# Nanobody variants against the chaperone NapD

The target was the chaperone NapD from Betaproteobacteria.

Target sequence: MKIVSLVLKYLPEHTRDVQLGVEAVPGASVAHDQGDGRMLVLIEDGEGYAVSDSIIQVHHVPHVMSVTLAYEYCDDALEPEEA

Starting nanobody, numbered sequentially rather than by an antibody scheme: QVQLQESGGGLVQPGGSLRLSCAASGFDISYNAMYWVRQAPEKGLEWVSTIFGRRGRTYYADSVKGRFTVSRDNAKNTLYLQMNSLKPEDAAQYYCAKGVLEDNRIRPAYRGQGTQVTVSS

Predicted starting complex, target first:
Amino acid sequence: MKIVSLVLKYLPEHTRDVQLGVEAVPGASVAHDQGDGRMLVLIEDGEGYAVSDSIIQVHHVPHVMSVTLAYEYCDDALEPEEA
Amino acid sequence: QVQLQESGGGLVQPGGSLRLSCAASGFDISYNAMYWVRQAPEKGLEWVSTIFGRRGRTYYADSVKGRFTVSRDNAKNTLYLQMNSLKPEDAAQYYCAKGVLEDNRIRPAYRGQGTQVTVSS
Repeated sequence: MKIVSLVLKYLPEHTRDVQLGVEAVPGASVAHDQGDGRMLVLIEDGEGYAVSDSIIQVHHVPHVMSVTLAYEYCDDALEPEEA
Repeated sequence: QVQLQESGGGLVQPGGSLRLSCAASGFDISYNAMYWVRQAPEKGLEWVSTIFGRRGRTYYADSVKGRFTVSRDNAKNTLYLQMNSLKPEDAAQYYCAKGVLEDNRIRPAYRGQGTQVTVSS
């Protein structure tokens, strides 16, 4: 299973709109949002959509200012660095 | 300010069960990556489990897969780790941690003081 992670930037005043817009994109979900205008979004493989199309749809979510691909790999764990 | 307080550790026999709790304040756990990590005396910090954001997608270290379950109660802003079929090698100080997104990377930070799990007959 492939997981793509995206870091989104947006103005914090639009947090709820961006969260809702992301959750509407096939295969996408908000993985982490700390309220400072940056959000981690995961897009997973699934049926009925292409991950590449969902990445494009994330760019079009209203109020999203930028999208950066953080990484793309098949991984059962996003292991933490030493704290 | 981010605060995390672990509890629920104790002494248990091999094959037993414990449920750890992590009370969070200063942020909404339902929109954050949350981690369980552990540290045994002769080991460094070992990742145990992660639960992500709104949909609560979960991941586990191979050593605990099938035995441990991470969950949360968003109304109480509390993270849980259900530990079943405990083994002596699971004995450790267990910490919960909140993710921090910096430099396009997410990593655990802001861990609490931890709670001790001891497995012995």

All structures and binding effects described here were computed, and none was measured.

## Y31D

Replacing Tyr31 in the nanobody's CDR1 with aspartate was predicted to be neutral, so the starting design remained the current lead. The ring's packing against target Gln19 and Val30 disappeared, but the backbone hydrogen bond to target Asp33 survived. This suggested that the main chain mattered more here than the side chain.

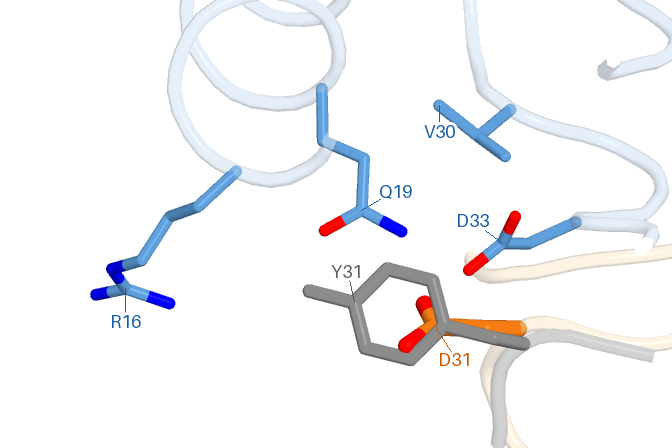
Y31D, with the old side chain in gray, the new one in orange, and target Arg16, Gln19, Val30 and Asp33 in blue. In every panel, a dashed line is a polar contact in that particular model; the description keeps to bonds found in a majority of the models.

## N104G

The calculation favored N104G in CDR3, and this variant became the current lead. Asn104 had rested against target Val7, whereas glycine used its backbone to hydrogen-bond with target Ser5 and Tyr73. Removing the side chain may have given the loop the room or flexibility to make those bonds.

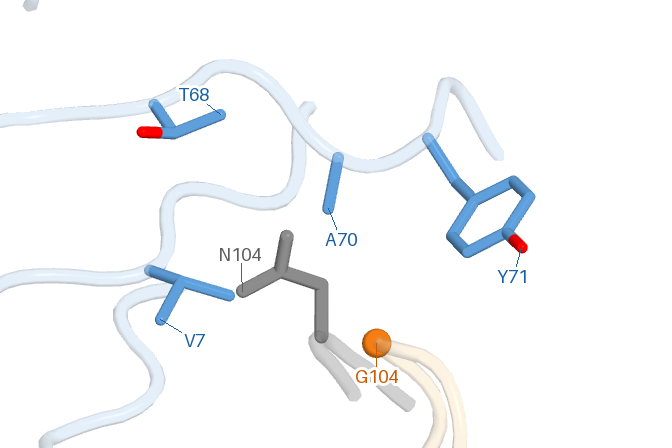
N104G beside target Val7, Thr68, Ala70 and Tyr71.

## Y31W

Tryptophan at binder position 31 was predicted to be harmless but no improvement, and it was not adopted. It kept the tyrosine's contacts, reached target Leu20 and Glu23, and added hydrogen bonds to target Gln19 and the His32 backbone. Covering more of the target's helix was apparently not enough by itself.

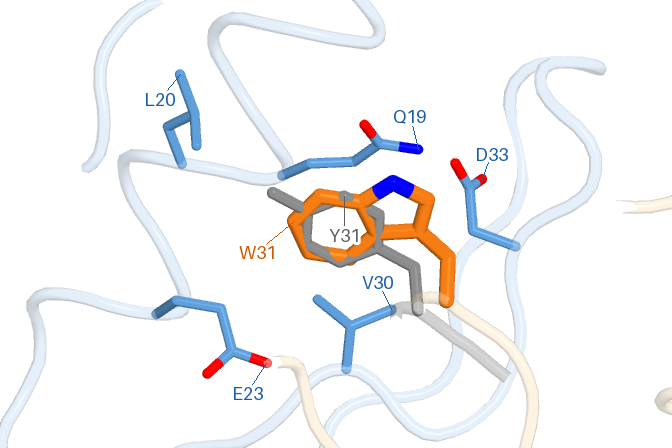
Y31W with target Gln19, Leu20, Glu23, Val30 and Asp33.

## D28T+Y31W

Pairing D28T with Y31W was predicted to be very harmful. Trp31 sat much as it had alone, and binder residue 28 made no lasting target contact as either aspartate or threonine. Since Y31W alone had been neutral, the comparison pointed to D28T, at least in this pairing, though the contacts did not explain why.

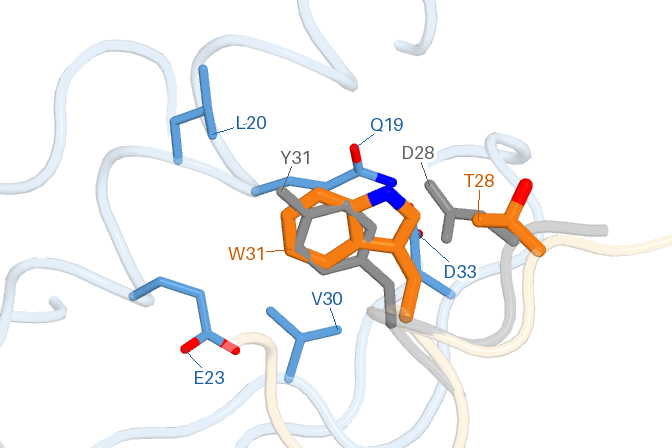
D28T+Y31W, with target Gln19, Leu20, Glu23, Val30 and Asp33.

## G104D

G104D was strongly disfavored by the calculation. The aspartate only grazed target Val7 and Ala70, the glycine's bonds to target Ser5 and Tyr73 were gone, and the nanobody shifted on the target. With asparagine also inferior to glycine, this spot seemed poorly suited to a polar side chain, whether charged or not.

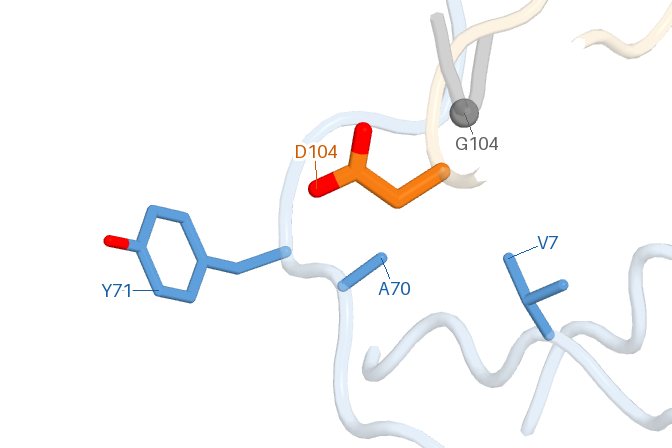
G104D near target Val7, Ala70 and Tyr71.

## N32H

Histidine in place of CDR1 Asn32 was predicted to be highly deleterious. The asparagine had hydrogen-bonded to the backbone of target Asp33. A bulkier ring may not have fitted there, but the variant could not be placed reliably on the target, so its contacts were unknown.

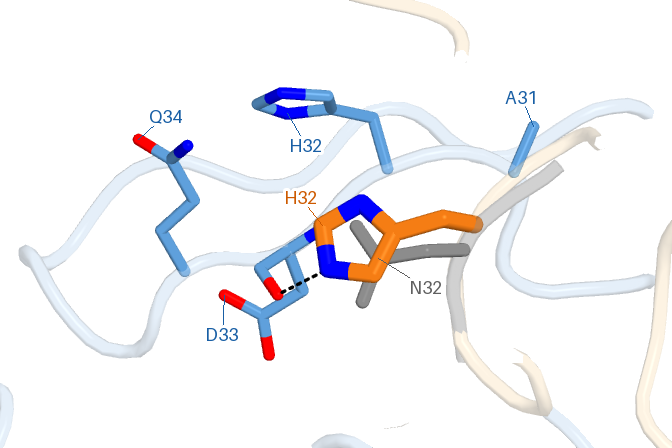
The binder's N32H change, with target Ala31, His32, Asp33 and Gln34.

## G53S

The CDR2 change G53S was predicted to be very harmful. Gly53 had only brushed the target, while serine pressed against target Ser29 and Val30 and hydrogen-bonded to the latter's backbone. Both binder neighbors lost contacts, however: Phe52 its packing on target Ser29, and Arg54 its backbone bond to target Glu23. Even a small side chain may have disturbed how the loop lay.

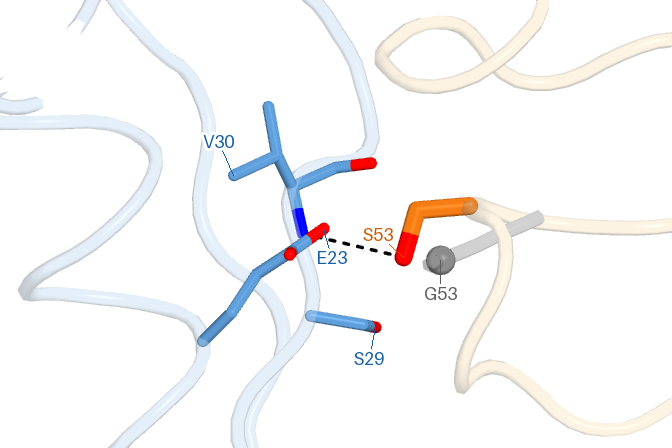
G53S next to target Glu23, Ser29 and Val30.

## R57D

The calculation heavily disfavored reversing the charge of CDR2 Arg57 with R57D. The arginine had formed a salt bridge with target Glu44 and a hydrogen bond with target Ser29. No dependable binding geometry emerged for the variant, but swapping attraction for repulsion beside that glutamate was a plausible cause.

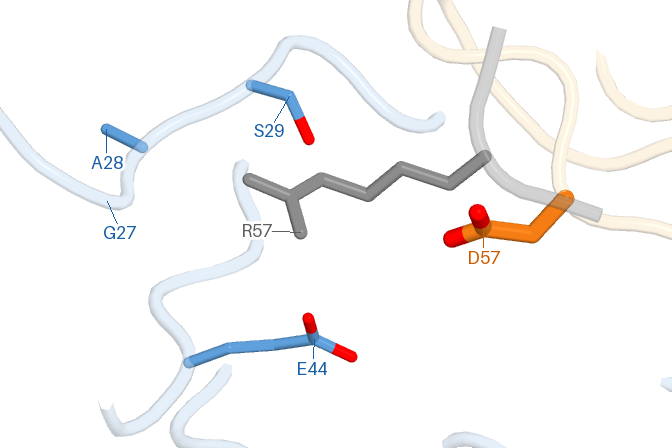
R57D with target Gly27, Ala28, Ser29 and Glu44.

## Y31P+R55N

Together, Y31P and R55N were predicted to be deleterious. Pro31 kept the backbone bond to target Asp33 but lost the tyrosine's packing. In CDR2, Arg55 had hardly reached target Glu23, whereas Asn55 hydrogen-bonded to target Ser29 and Val30. The nanobody also moved, and the penalty could not be assigned to either change alone.

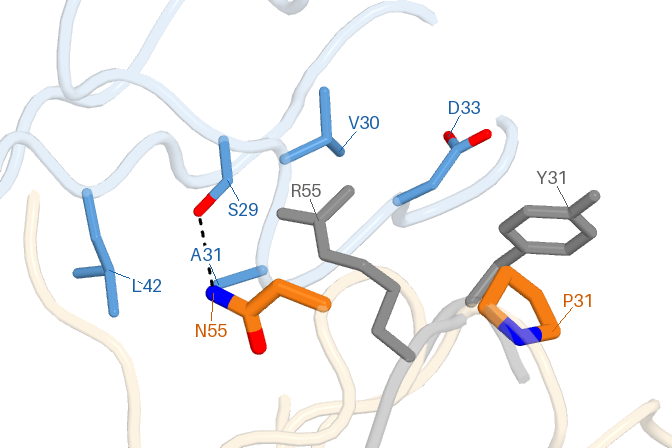
Y31P+R55N, with the old binder overlaid on the new pose near target Ser29, Val30, Ala31, Asp33 and Leu42.

## Y59G

Removing a CDR2 ring through Y59G was predicted to be severely harmful. Tyr59 had lain against target Met1 and hydrogen-bonded to target Glu44, and glycine offered no persistent contact in return. Losing both interactions, perhaps along with some backbone rigidity, probably accounted for the result.

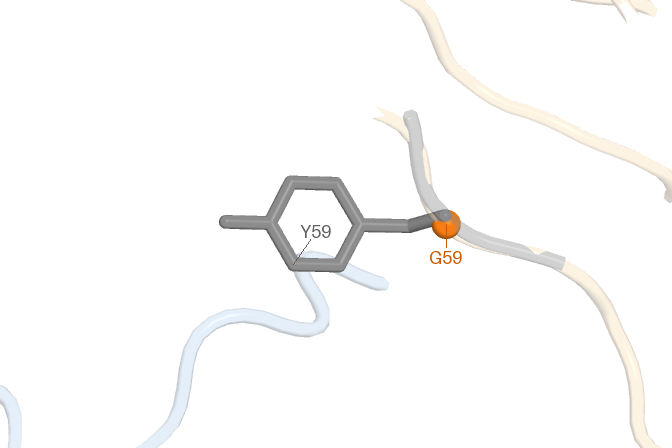
Y59G, with the old binder overlaid on the new pose and no target residue close enough to be drawn.

## Y31W+V100I

The combination of Y31W and V100I was predicted to be beneficial, and both joined N104G in the current lead. Trp31 again spread over target Gln19, Leu20, Glu23 and Val30, with a hydrogen bond to Gln19. CDR3 residue 100 only skimmed target His32, as either valine or isoleucine. Because Y31W alone had been neutral, the gain seemed to need Ile100, by itself or with the tryptophan, for reasons the contacts did not reveal.

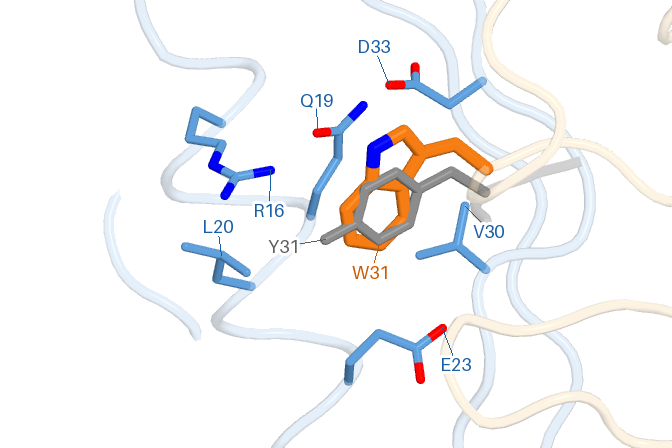
The Y31W change of this pair, with target Arg16, Gln19, Leu20, Glu23, Val30 and Asp33.

## P108A

P108A in CDR3 was predicted to be helpful and was added to the current lead. Proline had packed against Pro80 and Glu82 in the target's acidic tail. Alanine kept the Pro80 contact, and both it and binder Ile106 gained main-chain hydrogen bonds with target Glu81. Replacing proline frees a backbone NH and relaxes the chain, which may have let CDR3 pair with the tail.

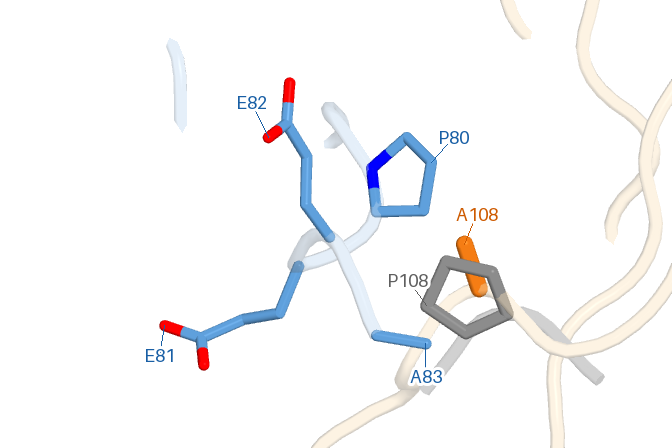
P108A alongside target Pro80, Glu81, Glu82 and Ala83.

## L101Y

Tyrosine in place of CDR3 Leu101 was strongly disfavored by the calculation. Leucine had nestled among target His32, Arg38 and Leu40, and the ring kept the last two but traded His32 for Val7. Hydrogen bonds from binder Asn32 to target His32 and from binder Lys98 to target Gln34 also vanished, suggesting that the extra bulk unsettled the surrounding interface.

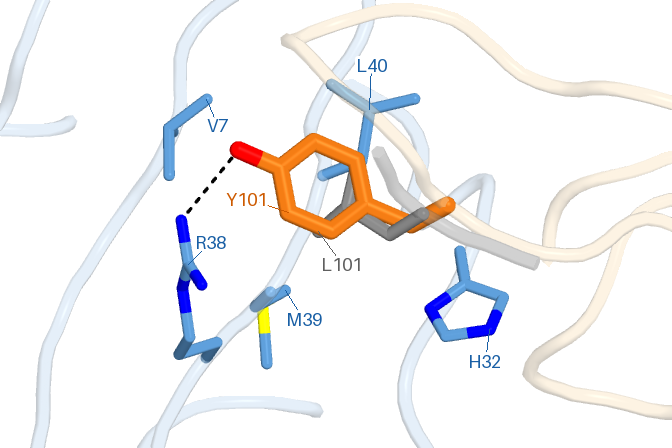
L101Y among target Val7, His32, Arg38, Met39 and Leu40.

## Y35F+R105E

The variant carrying Y35F and R105E was predicted to be highly deleterious. CDR1 residue 35 touched target Pro80 with or without its hydroxyl. In CDR3, Glu105 still leaned on target Tyr71 but lost the arginine's hydrogen bond to it, and the salt bridge with target Glu81 gave way to two negative charges close together. That repulsion was the likelier cause, although neither change was tried alone.

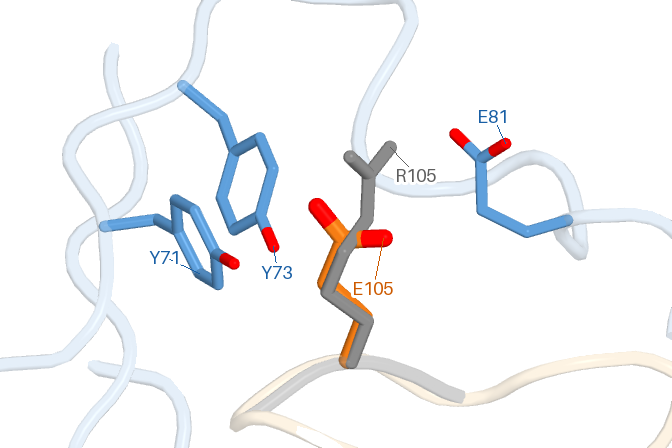
The R105E change of this pair, with target Tyr71, Tyr73 and Glu81.

## L101W

L101W was predicted to be very harmful. Like tyrosine, tryptophan contacted target Val7 instead of His32, and binder Asn32 and Lys98 lost the same hydrogen bonds. The matching pattern supported the inference that this site suited leucine better than a large aromatic ring.

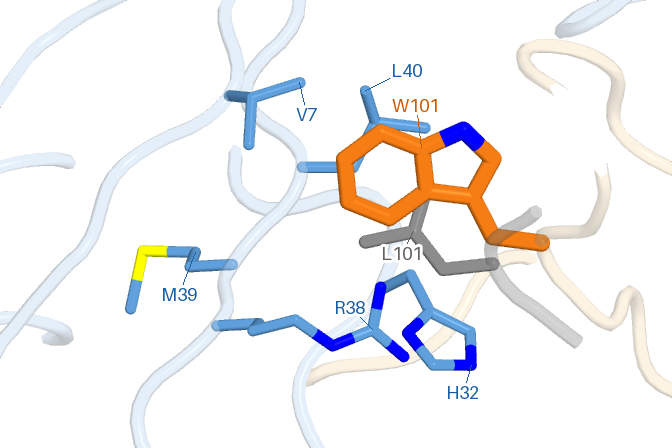
L101W among target Val7, His32, Arg38, Met39 and Leu40.

## Y59F+K98Q

The calculation strongly disfavored Y59F combined with K98Q. Phe59 still met target Met1 and Leu78 but, lacking the hydroxyl, no longer engaged target Glu44. In CDR3, Gln98 scarcely reached target Gln34, to which the lysine had hydrogen-bonded. Binder Ile106 also lost its backbone bond to target Glu81. Either change, or both, could have been responsible.

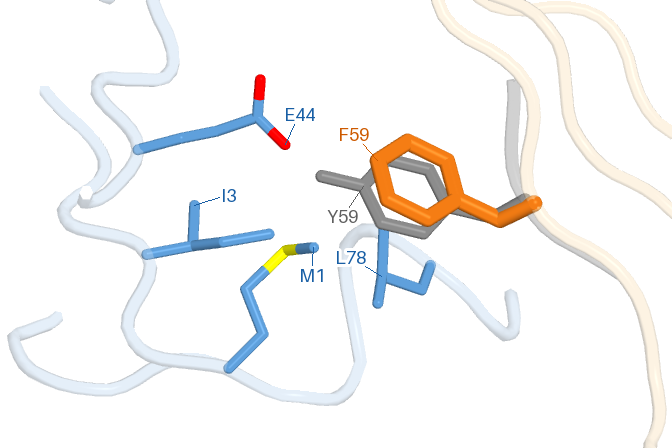
The Y59F change of this pair, with target Met1, Ile3, Glu44 and Leu78.

## Y31W+V100I+N104G+P108A

The best design overall carried these four changes. The calculation favored it by a wide margin over the starting nanobody, and its interface was predicted with confidence.

Final sequence: QVQLQESGGGLVQPGGSLRLSCAASGFDISWNAMYWVRQAPEKGLEWVSTIFGRRGRTYYADSVKGRFTVSRDNAKNTLYLQMNSLKPEDAAQYYCAKGILEDGRIRAAYRGQGTQVTVSS

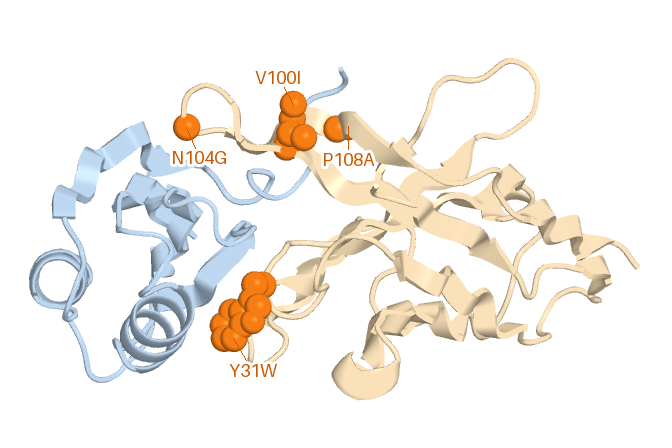
The whole final complex, with NapD in pale blue, the nanobody in pale orange and the side chains that differ from the start as orange spheres.

## What the predictions favored against NapD

The predictions favored a binder whose backbone could hydrogen-bond to the target. Binder Trp31, Ala33 and Gly53 paired with the target's main chain from Val30 to Asp33, while binder Ile106 and Ala108 paired with target Glu81. Alanine was preferred to proline at binder position 108, and glycine was preferred at 53 and 104, although the bonds first seen for Gly104 were not among the final contacts.

Among side chains, the favored binder met acidic residues with positive charges or hydrogen-bond donors: its Arg57 and Tyr59 faced target Glu44, and its Arg105 and Arg107 faced target Glu81. Binder Asn32 and Lys98 supplied hydrogen bonds along target His32 to Gln34. Nonpolar packing came from binder Phe52 on target Leu42 and Leu78, and from binder Leu101 and Ile106 on target His32 and Leu40. Binder position 31 was tolerant, and tryptophan there was favored only alongside Ile100.

The predictions argued against acidic residues at binder positions 57, 104 and probably 105, large aromatics at 101, histidine at 32, serine at 53 and removal of the Tyr59 side chain. They also advised caution with binder Asp28, whose replacement appeared costly even though it had no stable contact with NapD.